Minibinder substitutions against an Azospirillaceae tyrosine phosphatase domain protein

The target is a tyrosine specific protein phosphatases domain-containing protein from Azospirillaceae.

Target sequence: MSHRISPSPYRPQPRGSLPITLGGYSYEVTGGPYRGIPDGFVGVKMAAEIDMPCTVDIPICDYGTPTATDLRRGLVSAINCIIDGKPVYVGCMAGIGRTGLFLAALAKVAGEADPVAYVRRYYYPGAVETRAQHEFVQTLPVGDIQQALARALWLRRWFGWCPLISKRLVVAGL

Starting binder sequence: MSPASQARFRREVRRERREYERFMRKFRYYYRRGGGRDNPRARRLYRRQQAKAERFADRFERNL

Modelled complex:
Amino acid sequence: MSHRISPSPYRPQPRGSLPITLGGYSYEVTGGPYRGIPDGFVGVKMAAEIDMPCTVDIPICDYGTPTATDLRRGLVSAINCIIDGKPVYVGCMAGIGRTGLFLAALAKVAGEADPVAYVRRYYYPGAVETRAQHEFVQTLPVGDIQQALARALWLRRWFGWCPLISKRLVVAGL
Amino acid sequence: MSPASQARFRREVRRERREYERFMRKFRYYYRRGGGRDNPRARRLYRRQQAKAERFADRFERNL
């Protein structure tokens, strides 16, 4: 069992934010060192070495890549939080490599033709540290996630008033 | 989607929303009489309305 992170007299600052458009709606996702997660944010933790609470846990080693299956599950979970209007923070140790990988995958779902360039432009110029991380994003299949997202947003537009079918109004069925 | 299809779609959704509102009034009545969500009449109403909403959503998706 990993130990709790020891208290520190200072908290690292978030590294940046990524503007993202999903189904015509504008959102913002914040990233940085996971220890810098603001109170009340949904945490996407990309760091096996950090023992902190999170909503989405994608535990990979520094400079590593996840499996496509793990990353896709994390994307779906994070996207559901985003479209629910929750503030989302993606973090690893430094908020650069593994965080950049996740943010680029999210940009790919949003339809960006060059997701890594997008994240480097709007989030942080050094994001996505290794060639393996870059190639992971390039080859990650997201078409089914895009279709499930479009379906969920369309259903929310017309049935968002109905709590009886709330489980249908999420990105699912992958 | 054609304008005629959108208009029909909106009418159908408004009808389902009114049905939901009628359901909620009956549900609250039985809910308040006792047992809350365990009141047998409230539970039956909820299950019935949920199944109806699911069937409407299914039909709706097929016509995308």

All structures and outcomes here are computed predictions, not measurements, and real binding may differ.

The first mutant, A53->W, is predicted to make binding weaker. A53, on the binder's second helix, only grazes target C162 and I165, and with tryptophan there the binder has no reliable placement. The indole is probably too large for the space. The starting design remains the baseline.

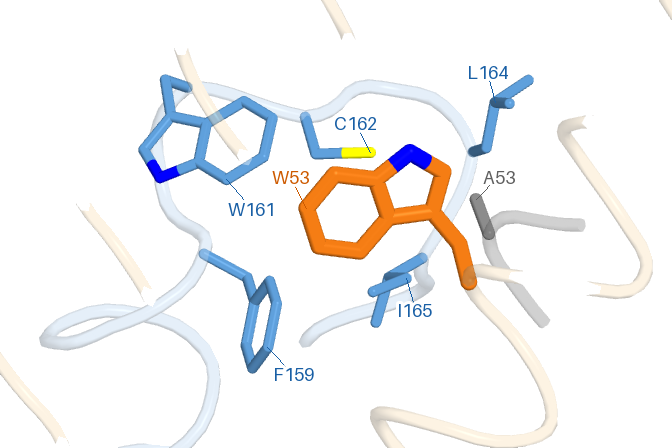
A53->W near target F159, W161, C162, L164 and I165, with the old side chain in gray, the new one in orange and target residues in blue. Dashes in these pictures mark polar contacts in a single prediction; the description keeps to bonds found in a majority of the models.

Introducing R17->A decreases the binder's predicted affinity. R17, on the first helix, lies against target W161, and the alanine mutant gives no dependable complex. Arginine's long side chain can cover an aromatic ring in a way a methyl group cannot, which may account for the loss. R17 stays.

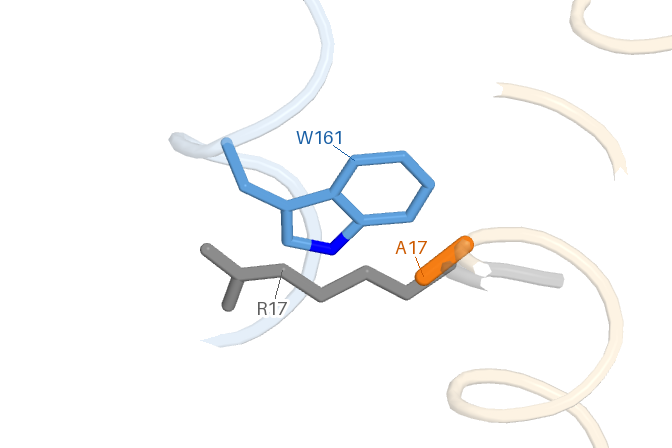
R17->A beside target W161.

In terms of modelled binding, the combination P3->A, Q50->D and E61->H is an improvement over the baseline. On the second helix, Q50 touches target L164 and hydrogen bonds to its backbone, whereas D50 forms a salt bridge with target R168. E61 pairs with target R151 and R168 and touches L155, while H61 hydrogen bonds to the R168 backbone and rests on target A172. Position 3, on the first helix, makes no lasting contact either way.

The binder also shifts. Its F9 gains target F159 and its V13 gains W158 and F159, while its Y20 loses target P163 and L164 and its E54 loses I165. Moving the acidic partner of R168 may favor this new seating, but no substitution can be credited alone. All three enter the baseline.

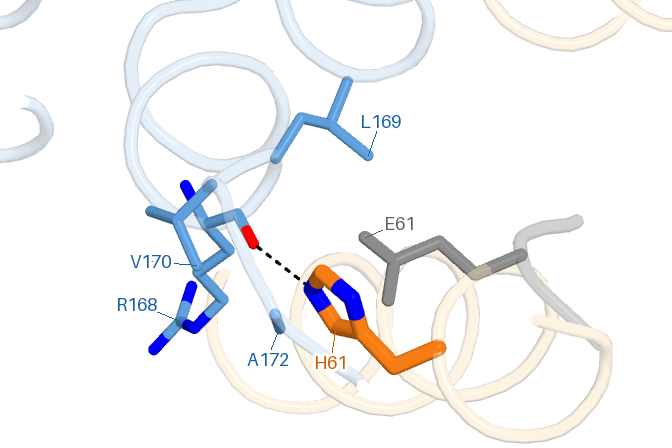
E61->H with target R168, L169, V170 and A172, the old binder laid onto the new pose.

The binder bearing F9->L, R17->I and A53->V is predicted to fall far short of the baseline. Before the change, F9 on the first helix sits among target W154, L155, W158 and F159, R17 covers target W161, and A53 meets target L164 and I165. The mutant cannot be placed with confidence. Lost aromatic packing, or the poor fit of beta-branched residues in helices, could contribute. None is kept.

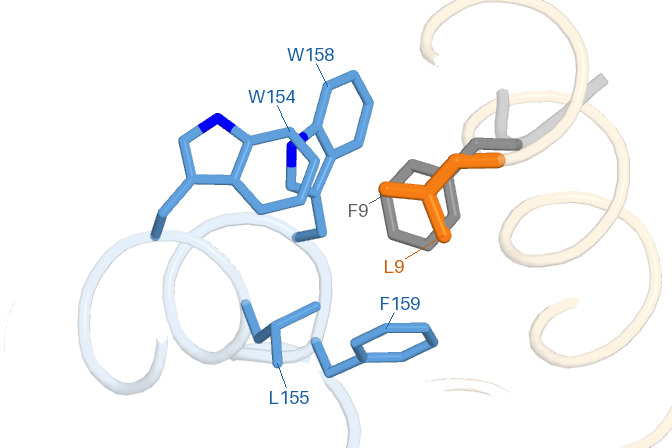
F9->L with target W154, L155, W158 and F159, the mutant laid onto the earlier design's pose.

F60->I is expected to leave the binder's hold on the target tighter. Near the end of the second helix, F60 touches target L155 and makes a backbone hydrogen bond to target R151. I60 gives up that bond, keeps L155 and adds target L169, suggesting that a compact aliphatic group fits better between these leucines. Binder H61 moves its hydrogen bond from the backbone of target R168 to that of V170. I60 is carried forward.

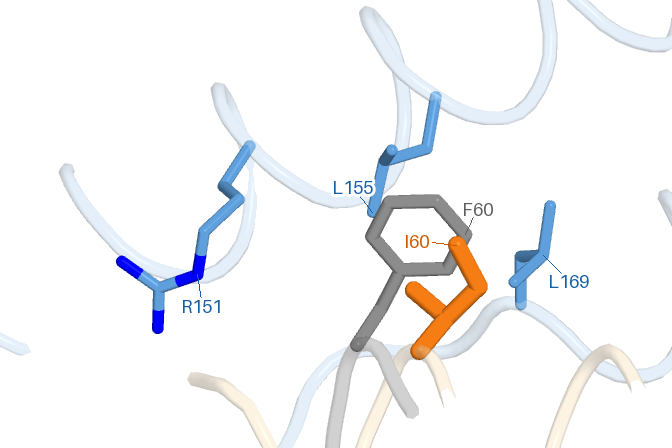
F60->I with target R151, L155 and L169.

Together, E16->F and F56->L make predicted binding stronger. E16, on the first helix, scarcely reaches target W161, but F16 lies against W161, C162 and I165, a nonpolar patch that plausibly suits a ring better than a carboxylate. On the second helix, L56 retains the contact F56 has with target I165 and loses F159. Binder Y20 regains target L164, F9 loses target F159, and H61 leans on target V170 while its hydrogen bond returns to R168. The two effects cannot be separated, and both substitutions join the baseline.

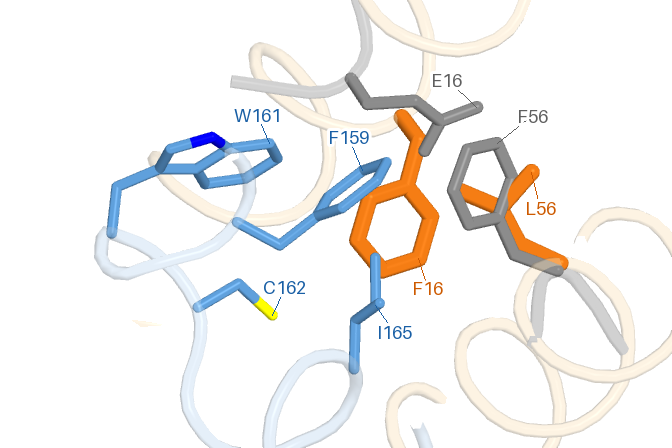
E16->F and F56->L with target F159, W161, C162 and I165.

Introducing L45->A, D50->E and A57->L into the second helix greatly decreases computed affinity. Position 45 stays off the target, and E50 preserves the salt bridge to target R168. A57 touches only R168, whereas L57 also reaches target I165 and L169. However, binder A53, L56 and I60 lose target L164, I165 and L169 respectively, so the leucine may be displacing its neighbors. New contacts from binder F9 and R10 do not compensate, and the baseline stands.

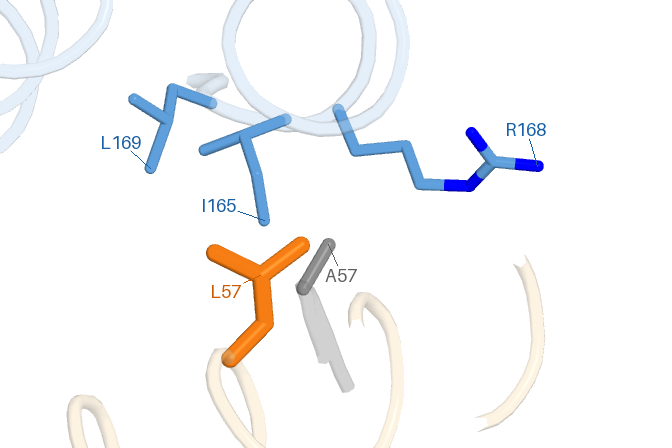
A57->L with target I165, R168 and L169.

For predicted binding, V13->R with R17->M is a large step backward. On the first helix, V13 touches target F159. R13 keeps that contact and adds packing and a backbone hydrogen bond with target W158, and M17 still meets target W161. Farther away, binder M1 and L56 gain contacts, but Y20 loses target L164 and H61 loses target L169 and its bond to R168. Those distant losses may outweigh the gains. The pair is dropped.

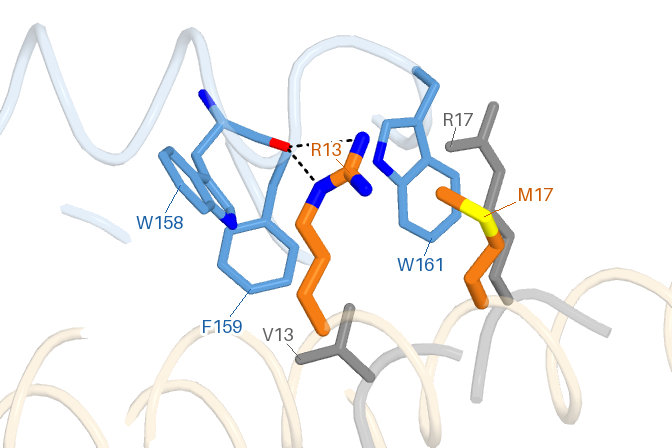
V13->R and R17->M with target W158, F159 and W161.

The mutant bearing D50->N, A53->V and L64->M substantially underperforms the baseline in the predictions. In the baseline, D50 pairs with target R168, A53 fits against target L164 and I165, and L64, in the binder's terminal loop, touches target R151 and L155. No trustworthy complex emerges for the mutant. Asparagine removes the charge and valine adds bulk, and either could be responsible, as could the methionine. The baseline is unchanged.

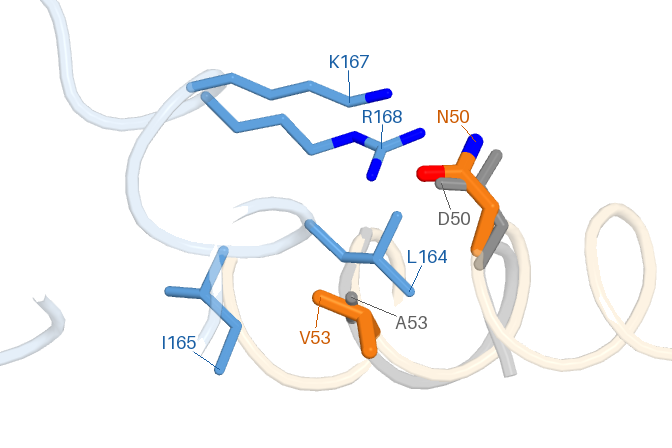
A53->V and D50->N with target L164, I165, K167 and R168, the mutant laid onto the earlier design's pose.

R17->F, F23->I and D50->W leave the modelled hold much looser. F23, on the first helix, has no persistent target contact, but R17 covers target W161 and D50 pairs with target R168. The mutant's position is uncertain. Tryptophan cannot form the salt bridge, which is one possible cause among several. All three are discarded.

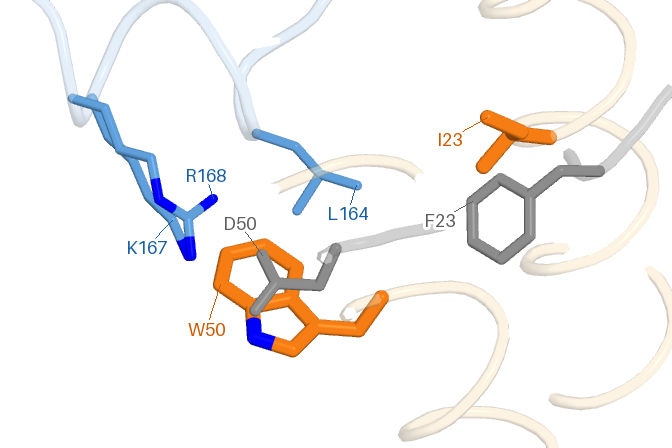
D50->W and F23->I with target L164, K167 and R168, the mutant laid onto the earlier design's pose.

V13->I, R17->M and L64->K are predicted to make binding much weaker. The original residues meet target F159, target W161, and target R151 and L155 respectively, and the mutant finds no well-defined binding mode. A lysine near target R151 might be repelled, though that substitution is not isolated here. None carries forward.

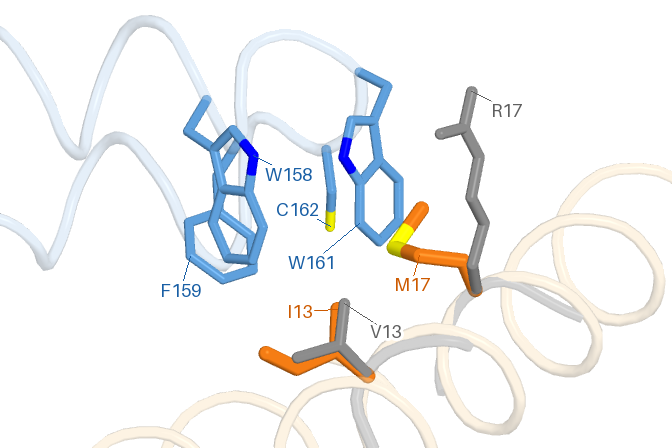
R17->M and V13->I with target W158, F159, W161 and C162, the mutant laid onto the earlier design's pose.

Introducing R62->A increases the binder's expected affinity. Neither residue makes steady contact with the target from this spot late in the second helix. Nearby, binder H61 trades its backbone bond to target R168 and its packing on V170 for a bond to the V170 backbone, and binder L64 exchanges target L155 for A172. These contacts do not clearly explain the gain. A62 enters the baseline.

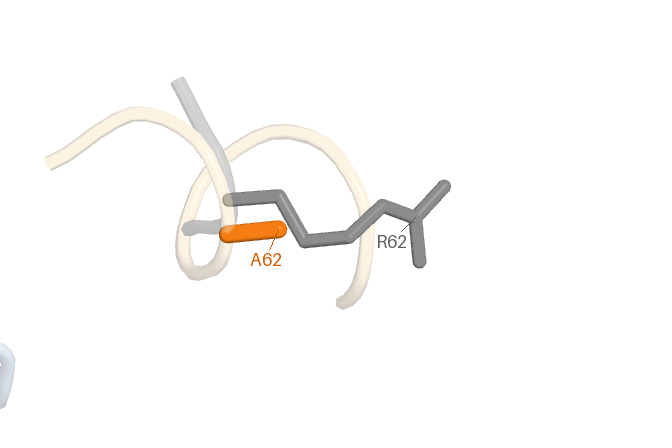
R62->A, with no target residue close enough to be drawn.

In terms of computed binding, A57->L alone is a major step backward. Leucine again extends the contact with target R168 to I165 and L169, and binder F9 gains target W154, L155 and W158. Meanwhile binder E54, L56 and I60 lose target R168, I165 and L155 respectively. The larger side chain seems to act as a wedge, making its own contacts at the expense of the rest of the helix. A57 stays.

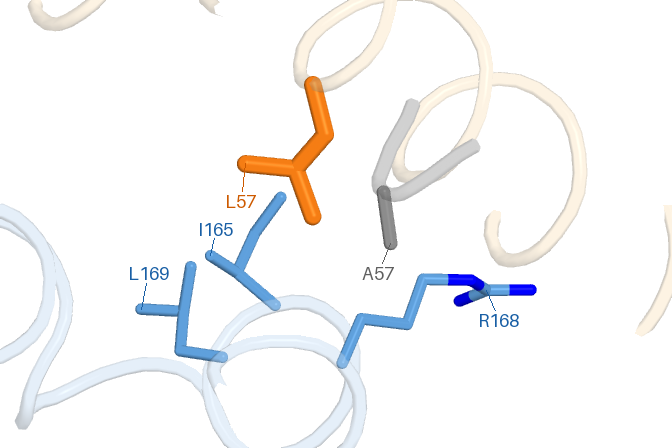
A57->L with target I165, R168 and L169.

The binder bearing only D50->E is predicted to do far worse than the baseline. D50 forms the salt bridge with target R168, and with E50 the binder has no convincing placement. The charge is the same and the side chain just one methylene longer, so geometry appears to matter here. D50 is retained.

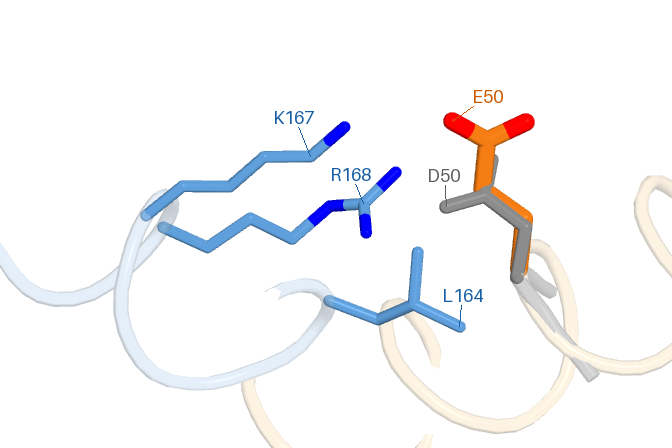
D50->E with target L164, K167 and R168, the mutant laid onto the earlier design's pose.

D50->E with L64->W leaves the predicted hold far looser. E50 loses target R168 and only brushes L164, while position 64 moves from target R151 and A172 to W154 and W158. The binder shifts, gaining contacts through F9, Y20 and L56, but its V13 loses target W158 and its F16 loses target C162 and I165. The added aromatic packing does not rescue E50, and neither substitution is kept.

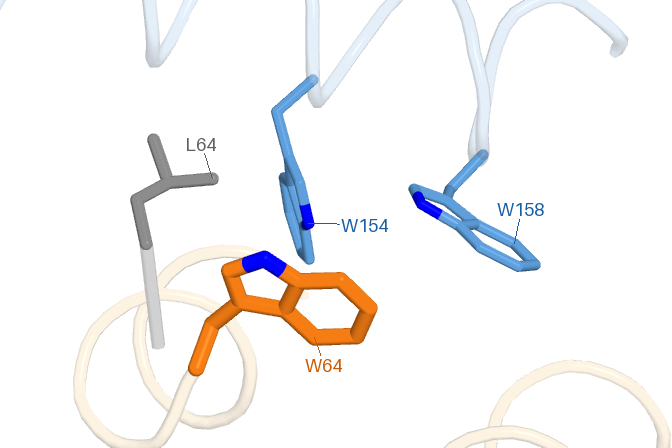
L64->W with target W154 and W158, the old binder laid onto the new pose.

M24->L, E54->A and H61->D make modelled binding much weaker. Position 24, on the first helix, stays clear of the target, and A54, like E54, touches target R168. D61 forms a salt bridge with target R151 in place of the histidine's packing on target L169 and A172 and its bond to the V170 backbone. Binder L64 also leaves target R151 and A172 for F159, and V13 loses target W158. The ion pair is probably a poor trade for the grip on the target's terminal loop. The baseline stands.

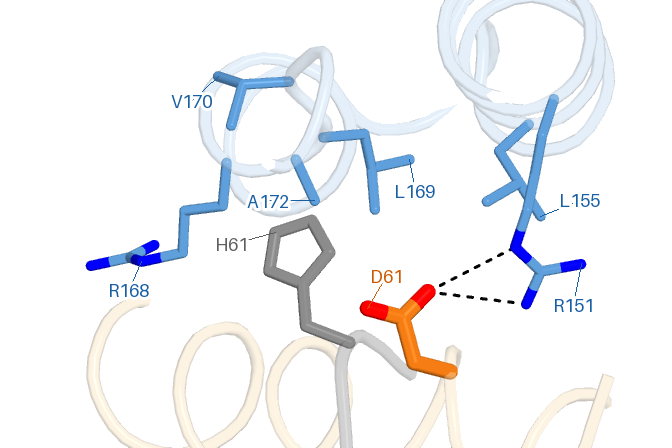
H61->D with target R151, L155, R168, L169, V170 and A172.

Introducing A53->D, E54->G and H61->F sharply decreases predicted affinity. The mutant cannot be reliably positioned, and each substitution is suspect. D53 puts a charge where alanine meets target L164 and I165, G54 removes a side chain lying on target R168 and may loosen the helix, and F61 lacks the ring nitrogens to bond with the backbone of target V170. None is adopted.

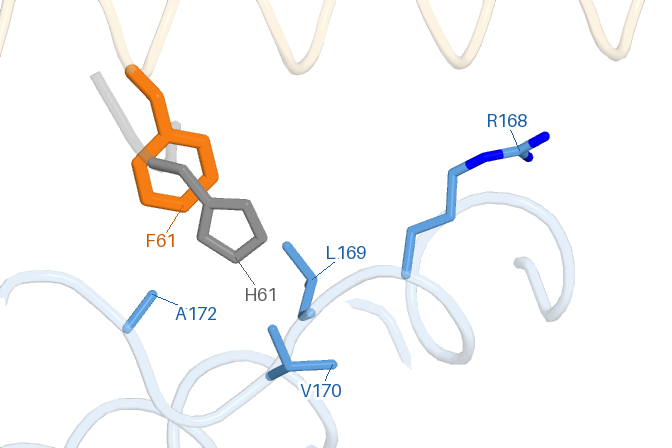
H61->F with target R168, L169, V170 and A172, the mutant laid onto the earlier design's pose.

For expected binding, I60->Q is a large step back from the baseline. I60 nestles among target L155, F159 and L169, and the glutamine mutant has no settled pose. A polar amide is likely costly to bury among these hydrophobic side chains. I60 stays.

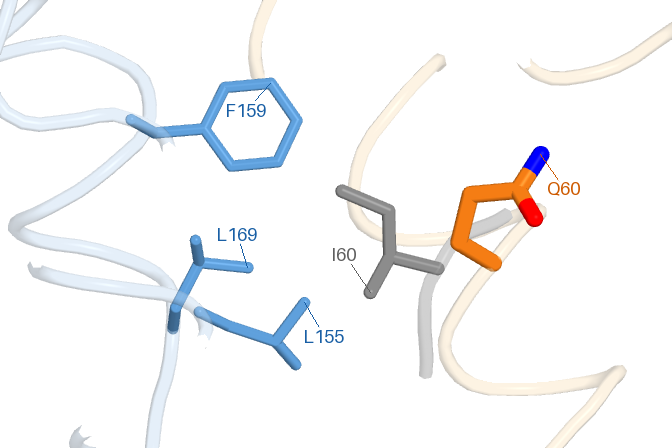
I60->Q with target L155, F159 and L169, the mutant laid onto the earlier design's pose.

The best design carries P3->A, E16->F, Q50->D, F56->L, F60->I, E61->H and R62->A. It is predicted to bind far better than the starting binder, with a confidently modelled interface.

Final binder sequence: MSAASQARFRREVRRFRREYERFMRKFRYYYRRGGGRDNPRARRLYRRQDAKAERLADRIHANL

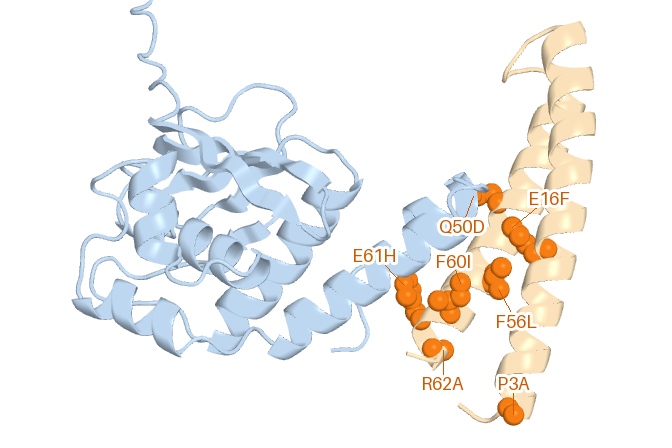
The whole final complex, with the target in pale blue, the binder in pale orange and side chains that differ from the start as orange spheres.

The predictions favor a binder that covers the target's largely hydrophobic stretch from L155 to A172 with closely fitting side chains. On the first helix, that means a small nonpolar V13 on target W158 and F159, aromatic F16 and Y20 around target W161 and C162, and the long R17 against W161. On the second, Y46 and Q49 meet target L164, L56 meets target I165, and position 60 does best with aliphatic isoleucine among target L155, F159 and L169. The favored polar contacts are a short acid at 50 for target R168 and a histidine at 61 for the backbone of the target's terminal loop. Alanine is preferred to arginine at 62, for unclear reasons.

The predictions argue against bulk at binder positions 53 and 57, trimming R17 to alanine, lengthening D50 and putting a polar amide at 60. Replacements of H61 and L64 also fare poorly, though they appear only in combinations. An added contact is a poor guide when other binder residues lose theirs to make room.